# Redesigning a nanobody against a Frankiaceae NUDIX hydrolase

Target, a NUDIX hydrolase from Frankiaceae (possibly a single domain): MAVTNNAVIGVALGYIEANPDETDLLRSLIVLALHGPPVVTRSTTPAHVTCSAVLVSPDWRVLQTRRRPARNWRLPGGHIDPEDQSLLGAALRHLATEADIEANGLIPASVLPVDVTAHPIDAVPALSEPEHVHYEATFLLHVDDRTLPEPSGRGISRRWVNLADVRGKLGDKLRLASNRAEV

Starting nanobody: QVQLQESGGGSVQPGGSLTLSCAASGYTDIIDDNGWFRQAPGKENEGVAAIYREGGRTTYADSVKGRFTISRDNAKDTVYLRMNSLKPEDTAIYYCASVYYEDRYSRYIEYWGQGTQVTVSS

Co-folded model of the target and the binder:
């Protein structure tokens, strides 16, 4: 059962309720989902939805991955597949496939994303892909230190970074989440 | 680091079929997505089909939808374009391409083959 436009609207409305200052960002996505083709389909223009997973250890280190020869570290994530049952489920699938971390033993902080961002994407002439925008929904997941990830497959490196080094809106969201979790 | 070699081109009559192959060599583990392009004499380049590593999804130009099929054999590092119901308008040099994303979808490197000629004439 694919993720429907109605499911995306539901996630967007839930995110707005928790993040009312971002209503304008999510309004554009909601309008697209009401009038356009499936917003989780990669070929949908002018925008479509992607997901990512931010996995945190109990001491709030953040997992990043890098595939050689790329120089930049990133969160696991990507497009939504037709077999995905939810945006959170898609994020868990990418964590499994890109970081070799099974969903067992992971605890989602919420069924709603911790952060949503819009990323402009350049055209890719080799694929006949026009310019478009990714609305990336980022989901926060917790792991028990006793089950630290094993090294992943070929060409993929993993690292844990300090929460203080995570920049931008996501970093701010994570720091707020870490403060609420501390006793 | 990635080399692409097309094969399978040739001459056919209208209504005929051909299958193009695009064999990848080198450091092929980095290839994310694949595409086929064509260029007819005196015309601009036209994207024909694409196949994505994620989900195995495919896209097609309207001019070939229902007639062409792109597929990928990851064990052989080879991408195929099955072309059925060929028309004179399909006459072109066909190029395969591969895309590697250095930064998930925000920066990429393209690899292109040398091309293979397809001619459809009565």

The site is mostly loops. The target offers a basic group (Arg42, Arg67, Arg71, Arg74), the rings of His79 and His134, and a nonpolar stretch from Val124 to Leu127. Numbering is sequential along each chain and follows no antibody scheme.

All structures and binding effects here are predicted rather than measured. Each trial modifies the baseline, the best design so far.

## Trial 1: Y27F + N34S + Y100W + Y108N

Binder Tyr27 and Asn34 graze target Pro69 and Leu127, respectively. Binder Tyr100 rests on target Pro69 and hydrogen-bonds to the Ala70 backbone, while binder Tyr108 covers target Val124 and Pro125 and bonds to the Ala123 backbone.

The modelled interaction is essentially unchanged, and the baseline stays. Phe27 and Trp100 both lie against target Pro69, Ser34 and Asn108 make only glancing contact, and both backbone bonds disappear. Gains may be offsetting losses.

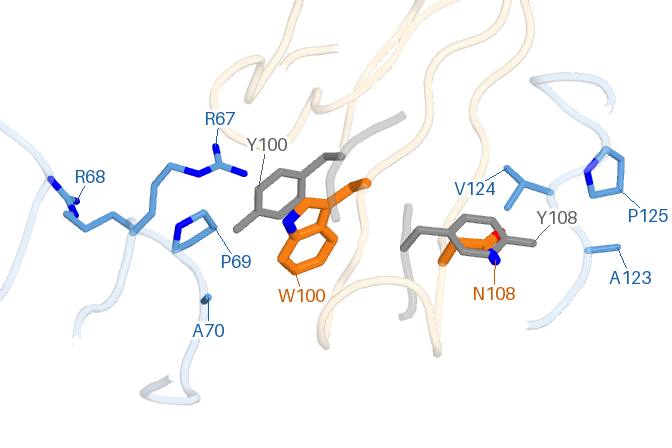
Y108N and Y100W (old side chains gray, new orange) with target Pro69, Ala70, Val124 and Pro125 (blue). These views use one predicted model apiece and draw its polar contacts as dashes; the text follows the consensus of the predictions, so the two can differ.

## Trial 2: Y52W + Y100F

In CDR2, Tyr52 contacts target Arg42 and Leu127 and hydrogen-bonds to Glu129. In CDR3, Tyr100 bonds to the target's Ala70 backbone.

The pair is computed to be favorable and becomes the baseline. Trp52 keeps only the contact with target Arg42, while Phe100 spreads over target Arg67, Pro69 and Ala70. Aromatic faces suit arginine and proline, so packing may outweigh the lost hydrogen bonds, though neither replacement is tested alone.

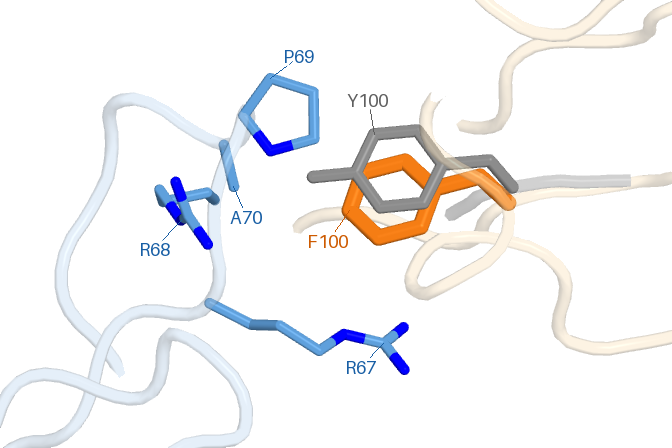
Y100F beside target Arg67, Arg68, Pro69 and Ala70.

## Trial 3: W52Y + E54D + R57Y + R107D

In CDR2, Trp52 lies against target Arg42, Glu54 near the like-charged target Asp81, and Arg57 on target Pro82. CDR3's Arg107 brushes target Asn72.

The modelled interaction gets weaker. Tyr52 regains its original contacts, Tyr57 shifts to target Thr41, and neither new aspartate makes firm contact. Losing the indole or the Pro82 contact could be responsible.

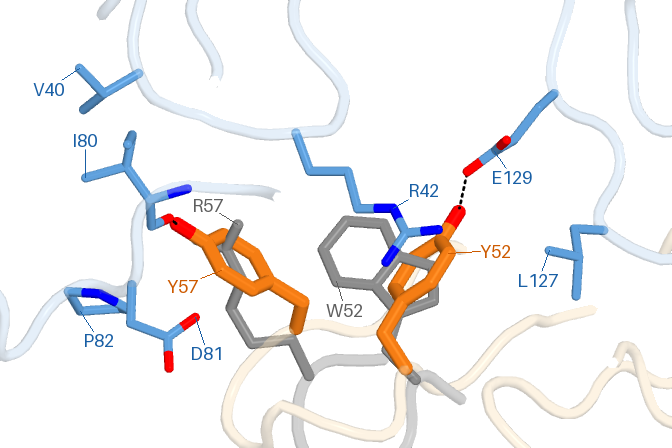
R57Y and W52Y with target Arg42, Pro82, Leu127 and Glu129.

## Trial 4: D33N + R107Y

CDR1's Asp33 forms a salt bridge with target Arg42 and touches Leu127. Binder Arg107 only skims target Asn72.

This is computed to be strongly unfavorable, and no reliable binding arrangement emerges. Asparagine keeps aspartate's size without its charge, so the salt bridge is the likelier loss, although R107Y may contribute.

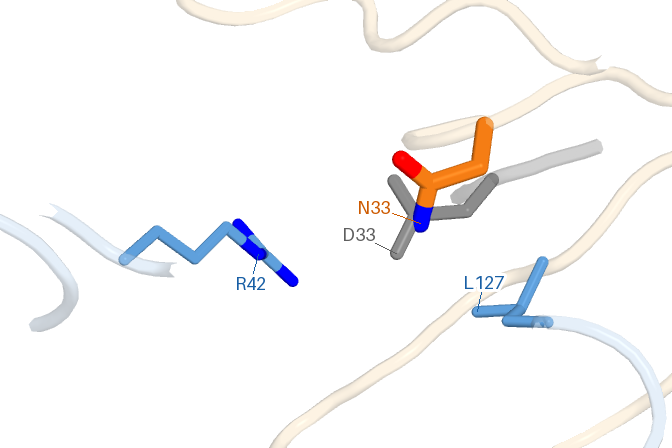
D33N beside target Arg42 and Leu127.

## Trial 5: W52Y + Y105G

Binder Trp52 sits on target Arg42. In CDR3, Tyr105 lies against target His79 and His134, hydrogen-bonding to the former.

The modelled interaction gets much weaker, leaving the nanobody's placement uncertain. Tyr52 allows a defined complex in earlier designs, so suspicion falls on Gly105, which removes both ring and hydroxyl.

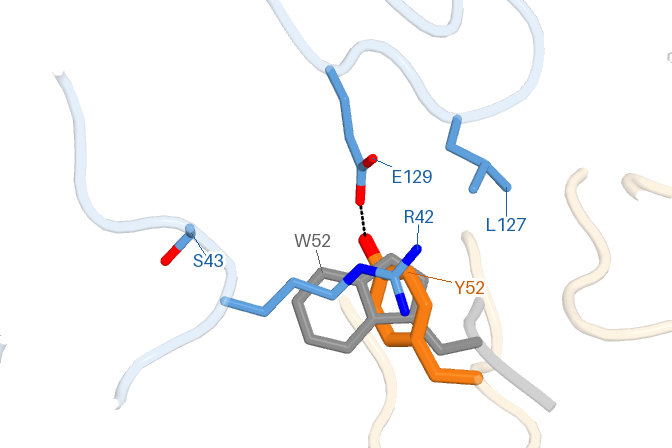
W52Y with target Arg42, Ser43, Leu127 and Glu129.

## Trial 6: R104G + S106T

CDR3's Arg104 makes a salt bridge with target Glu136, and binder Ser106 grazes target Ile121.

These replacements are computed to be favorable and are carried forward. Gly104 lightly touches target Arg74, Thr106 skims target His119 through Ile121, and framework Phe37 regains contact with target Pro125 and Ala126. Removing a bulky cation near target Arg74 may help the binder settle, even at the cost of a salt bridge, but threonine's share is unknown.

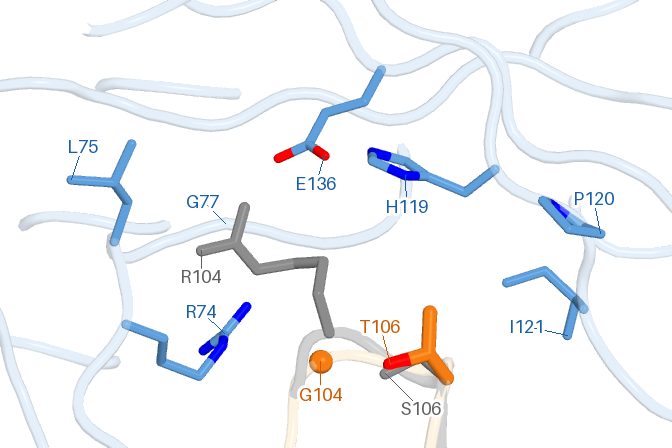
R104G and S106T with target Arg74, His119, Ile121 and Glu136.

## Trial 7: W52L + Y101H

Both binder residues engage target Arg42, Trp52 by packing and CDR3's Tyr101 by a hydrogen bond.

The result is a weaker modelled interaction. Leu52 and His101 keep the same kinds of contact, but binder Tyr105 loses its bond to target His79. Smaller side chains may enclose the arginine less well.

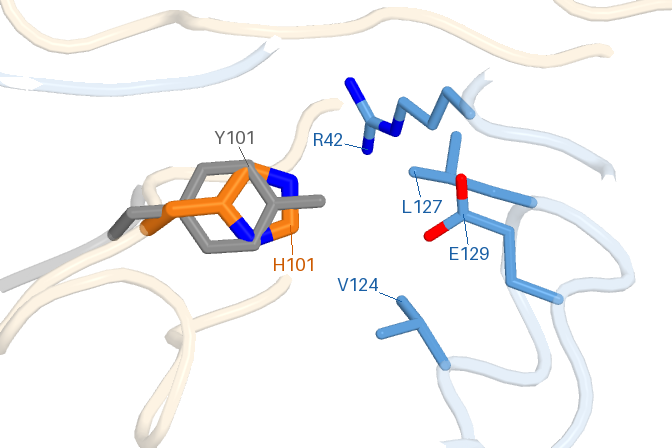
Y101H with target Arg42, Val124, Leu127 and Glu129.

## Trial 8: D29G + D33P + V99P + Y101F

Binder Asp29 brushes target Arg154, binder Asp33 and Tyr101 both hold target Arg42, and CDR3's Val99 sits against target Val124 and Leu127.

The set is computed to be highly unfavorable, with no dependable structure to inspect. It removes polar partners of target Arg42, and the prolines may also distort the binder's loops.

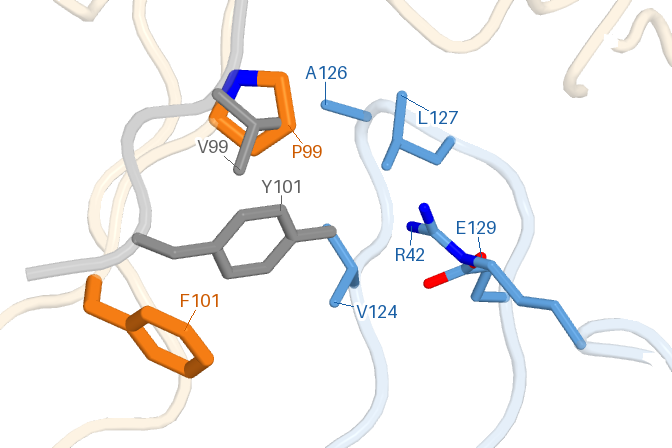
Y101F and V99P, laid onto the earlier design's pose, with target Arg42, Val124 and Leu127.

## Trial 9: R53K + Y108H + I109T + E110V

Binder Arg53 and Ile109 have no lasting target contact. In CDR3, Tyr108 touches target Val124 and bonds to the Ala123 backbone, while binder Glu110 bonds to the target's Ala126 backbone.

The modelled interaction gets stronger, so all four enter the baseline. His108 stays on target Val124, Val110 grazes target Ala126, Thr109 remains unengaged, and Lys53 approaches the like-charged target Arg67. Those contacts do not explain the gain. It may be indirect, since binder Phe100 and Asp103 gain packing on target Ala70 and Asn72, respectively.

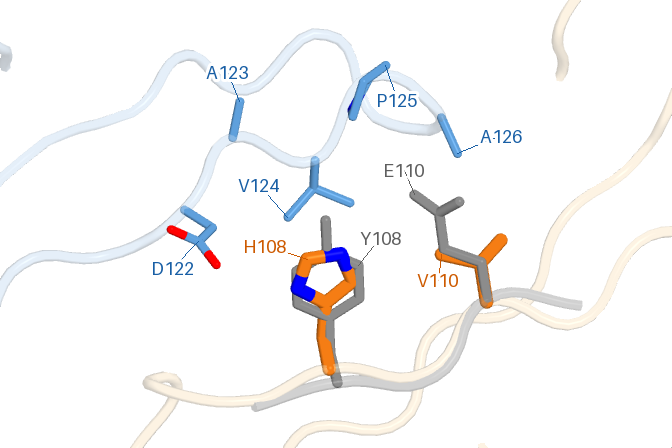
Y108H and E110V along target Asp122 through Ala126.

## Trial 10: N34W + A50V + R57Y + H108F

Target Leu127 meets binder Ala50 and, faintly, binder Asn34. Binder Arg57 rests on target Pro82, and binder His108 on target Val124.

Together they are computed to be unfavorable. Trp34, Val50 and Phe108 add bulk without finding new partners, Tyr57 leaves the target, and CDR3 loses some packing on target Ala70 and Asn72. These uncompensated losses probably account for the decline.

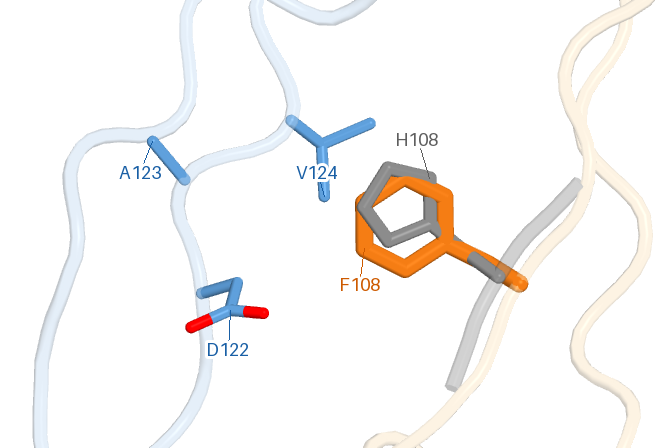
H108F beside target Asp122, Ala123 and Val124.

## Trial 11: D32R + G104W

CDR1's Asp32 forms a salt bridge with target Arg67. Binder Gly104 sits loosely by target Arg74, Ile121 and His134.

Here the modelled interaction gets far weaker. Trp104 reaches target Arg74, Gly77, Gly78 and Glu98, but Arg32 finds no stable partner and binder Phe100 loses target Arg67. Charge reversal beside that arginine is a plausible cause, perhaps compounded by the indole's bulk.

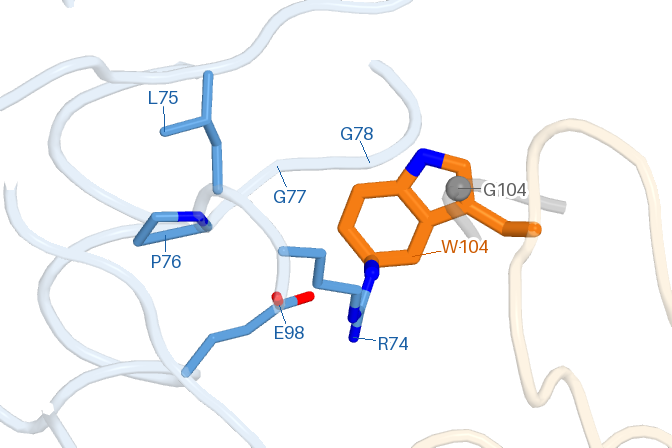
G104W with target Arg74, Gly77, Gly78 and Glu98.

## Trial 12: F100W + D103E + G104R + T106S

All four lie in CDR3. Phe100 covers target Arg67, Pro69 and Ala70; Asp103 hydrogen-bonds to target Asn72; Gly104 skims target Arg74; and Thr106 touches target His119.

The combination is computed to be very unfavorable and yields no trustworthy complex. It reverses trial 6 while enlarging two other side chains, which may overcrowd the loop.

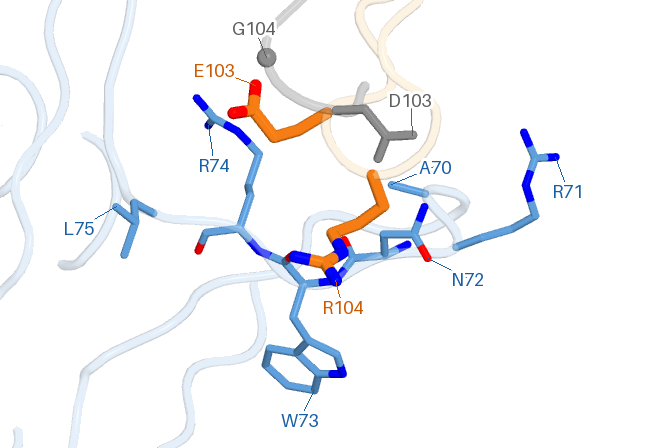
G104R and D103E, laid onto the earlier design's pose, with target Arg71, Asn72 and Arg74.

## Trial 13: D32T + D33Y

Binder Asp32 and Asp33 form salt bridges with target Arg67 and Arg42, respectively.

The modelled interaction weakens sharply, and the binder cannot be placed with confidence. Neither replacement carries a charge, so lost attraction to the arginines is the likely explanation.

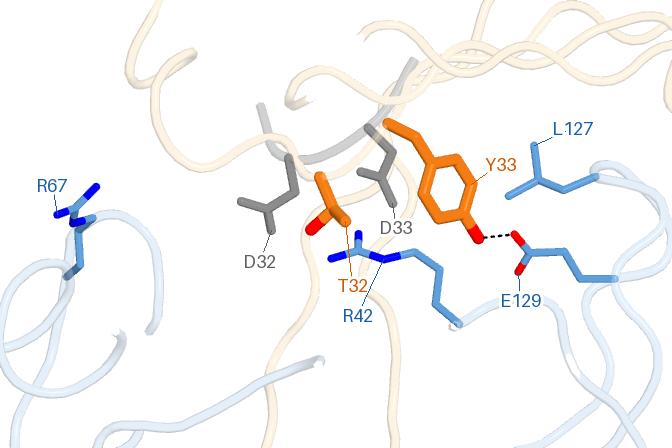
D33Y and D32T with target Arg42, Arg67, Leu127 and Glu129.

## Trial 14: R57H + G104W

Binder Arg57 leans on target Pro82, while binder Gly104 makes only light contact around target Arg74.

This pair is computed to be unfavorable. His57 disengages, and Trp104 presses against target Arg74, Pro76, Gly77 and Glu98. Again, extra contact at 104 comes without a net gain. The milder decline than in trial 11 suggests that D32R carries a cost there.

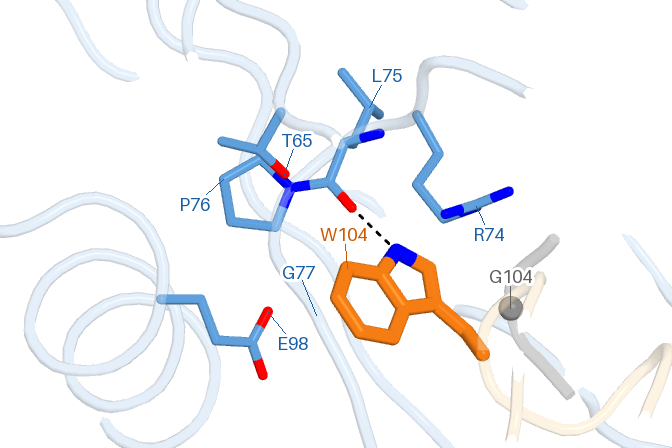
G104W with target Arg74, Pro76, Gly77 and Glu98.

## Trial 15: Y101I + Y105V

Binder Tyr101 hydrogen-bonds to target Arg42 and, through its own backbone, to target Arg67. Binder Tyr105 engages target His79 and His134.

A much weaker modelled interaction follows. Ile101 retains just the backbone bond, Val105 merely brushes target Pro120 and Ile121, and binder Asp103 moves from target Asn72 toward the like-charged Glu136. Branched aliphatic side chains apparently cannot supply the tyrosines' reach and hydrogen bonds.

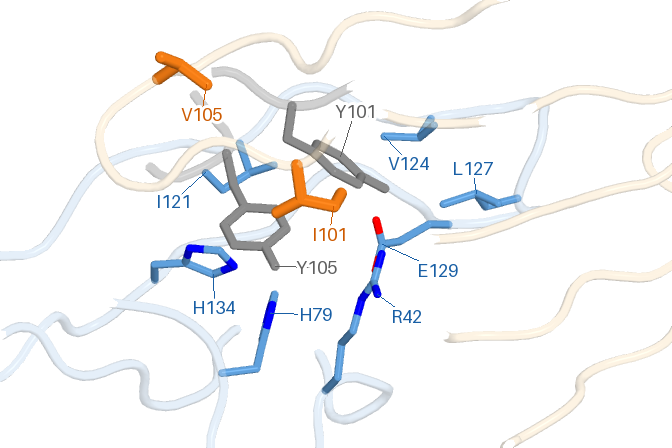
Y101I and Y105V with target Arg42, His79, Ile121 and His134.

## Trial 16: D33T + A97L + F100Y + D103L

Binder Asp33 pairs with target Arg42. In CDR3, Ala97 grazes target Ala126; Phe100 covers target Arg67, Pro69 and Ala70; and Asp103 bonds to target Asn72.

The change is computed to be unfavorable. Thr33 hydrogen-bonds to target Arg42, and binder Asp32 switches to that arginine from target Arg67, perhaps partly replacing the missing charge. Leu97 gains packing on target Ala126 and Leu127, but Tyr100 nearly disengages and Leu103 cannot keep the side-chain hydrogen bond.

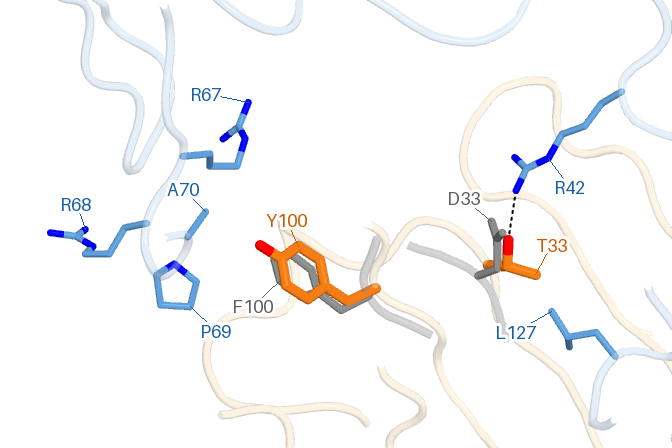
F100Y and D33T with target Arg42, Arg67, Pro69 and Ala70.

## Trial 17: D33F + Y105D

Binder Asp33 holds target Arg42, and binder Tyr105 lies against target His79 and His134.

The modelled interaction gets far weaker, with no credible docking arrangement. The probable cause is losing a salt bridge and an aromatic contact at once.

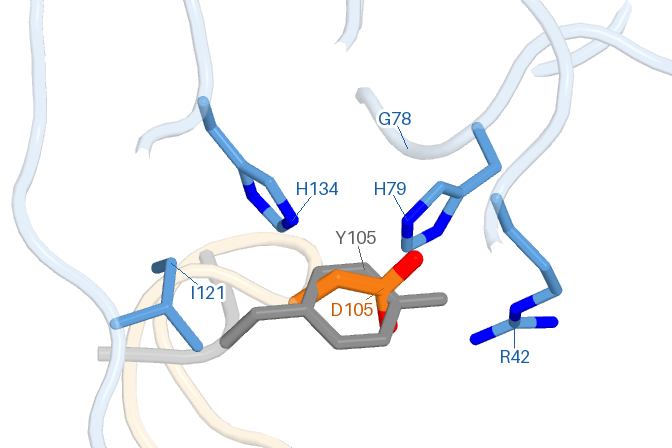
Y105D with target Arg42, His79, Ile121 and His134.

## The best design and what the target wants

The best design comes from trial 9 and carries Y52W + R53K + Y100F + R104G + S106T + Y108H + I109T + E110V. Its modelled interaction is far stronger than the starting nanobody's, and its interface is predicted with confidence.

Final sequence: QVQLQESGGGSVQPGGSLTLSCAASGYTDIIDDNGWFRQAPGKENEGVAAIWKEGGRTTYADSVKGRFTISRDNAKDTVYLRMNSLKPEDTAIYYCASVFYEDGYTRHTVYWGQGTQVTVSS

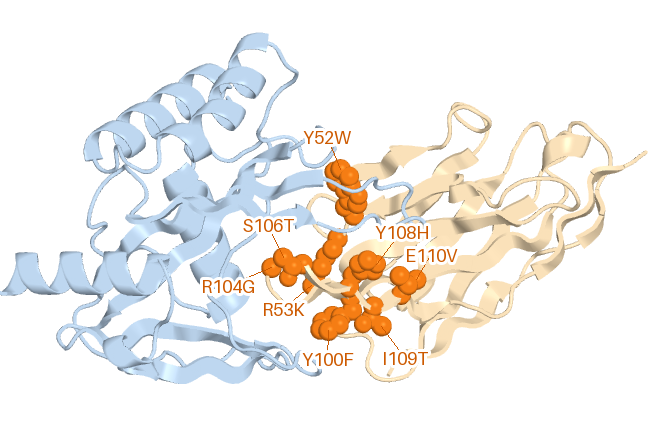
The final complex, with the target pale blue, the binder pale orange and side chains that differ from the start as orange spheres.

The predictions favor a binder built around the target's arginines. Binder Asp32 and Asp33 supply negative charge to target Arg67 and Arg42, while binder Trp52 and Tyr101 give the latter an aromatic face and a hydrogen bond. They also favor binder Phe100 on the target's Pro69 loop and binder Tyr105 against target His79 and His134. The target's nonpolar Val124 to Leu127 stretch is covered by binder Phe37, Ala50, Val99, His108 and Trp112.

Elsewhere in the binder, the preferred design has glycine at 104, threonine at 106, Asp103 bonded to target Asn72, and Arg57 on target Pro82. The predictions argue against removing the charges at 32 and 33, replacing the tyrosines at 101 and 105, or adding bulk at 104. Because every trial combines replacements, these preferences are inferences, best supported where several trials agree.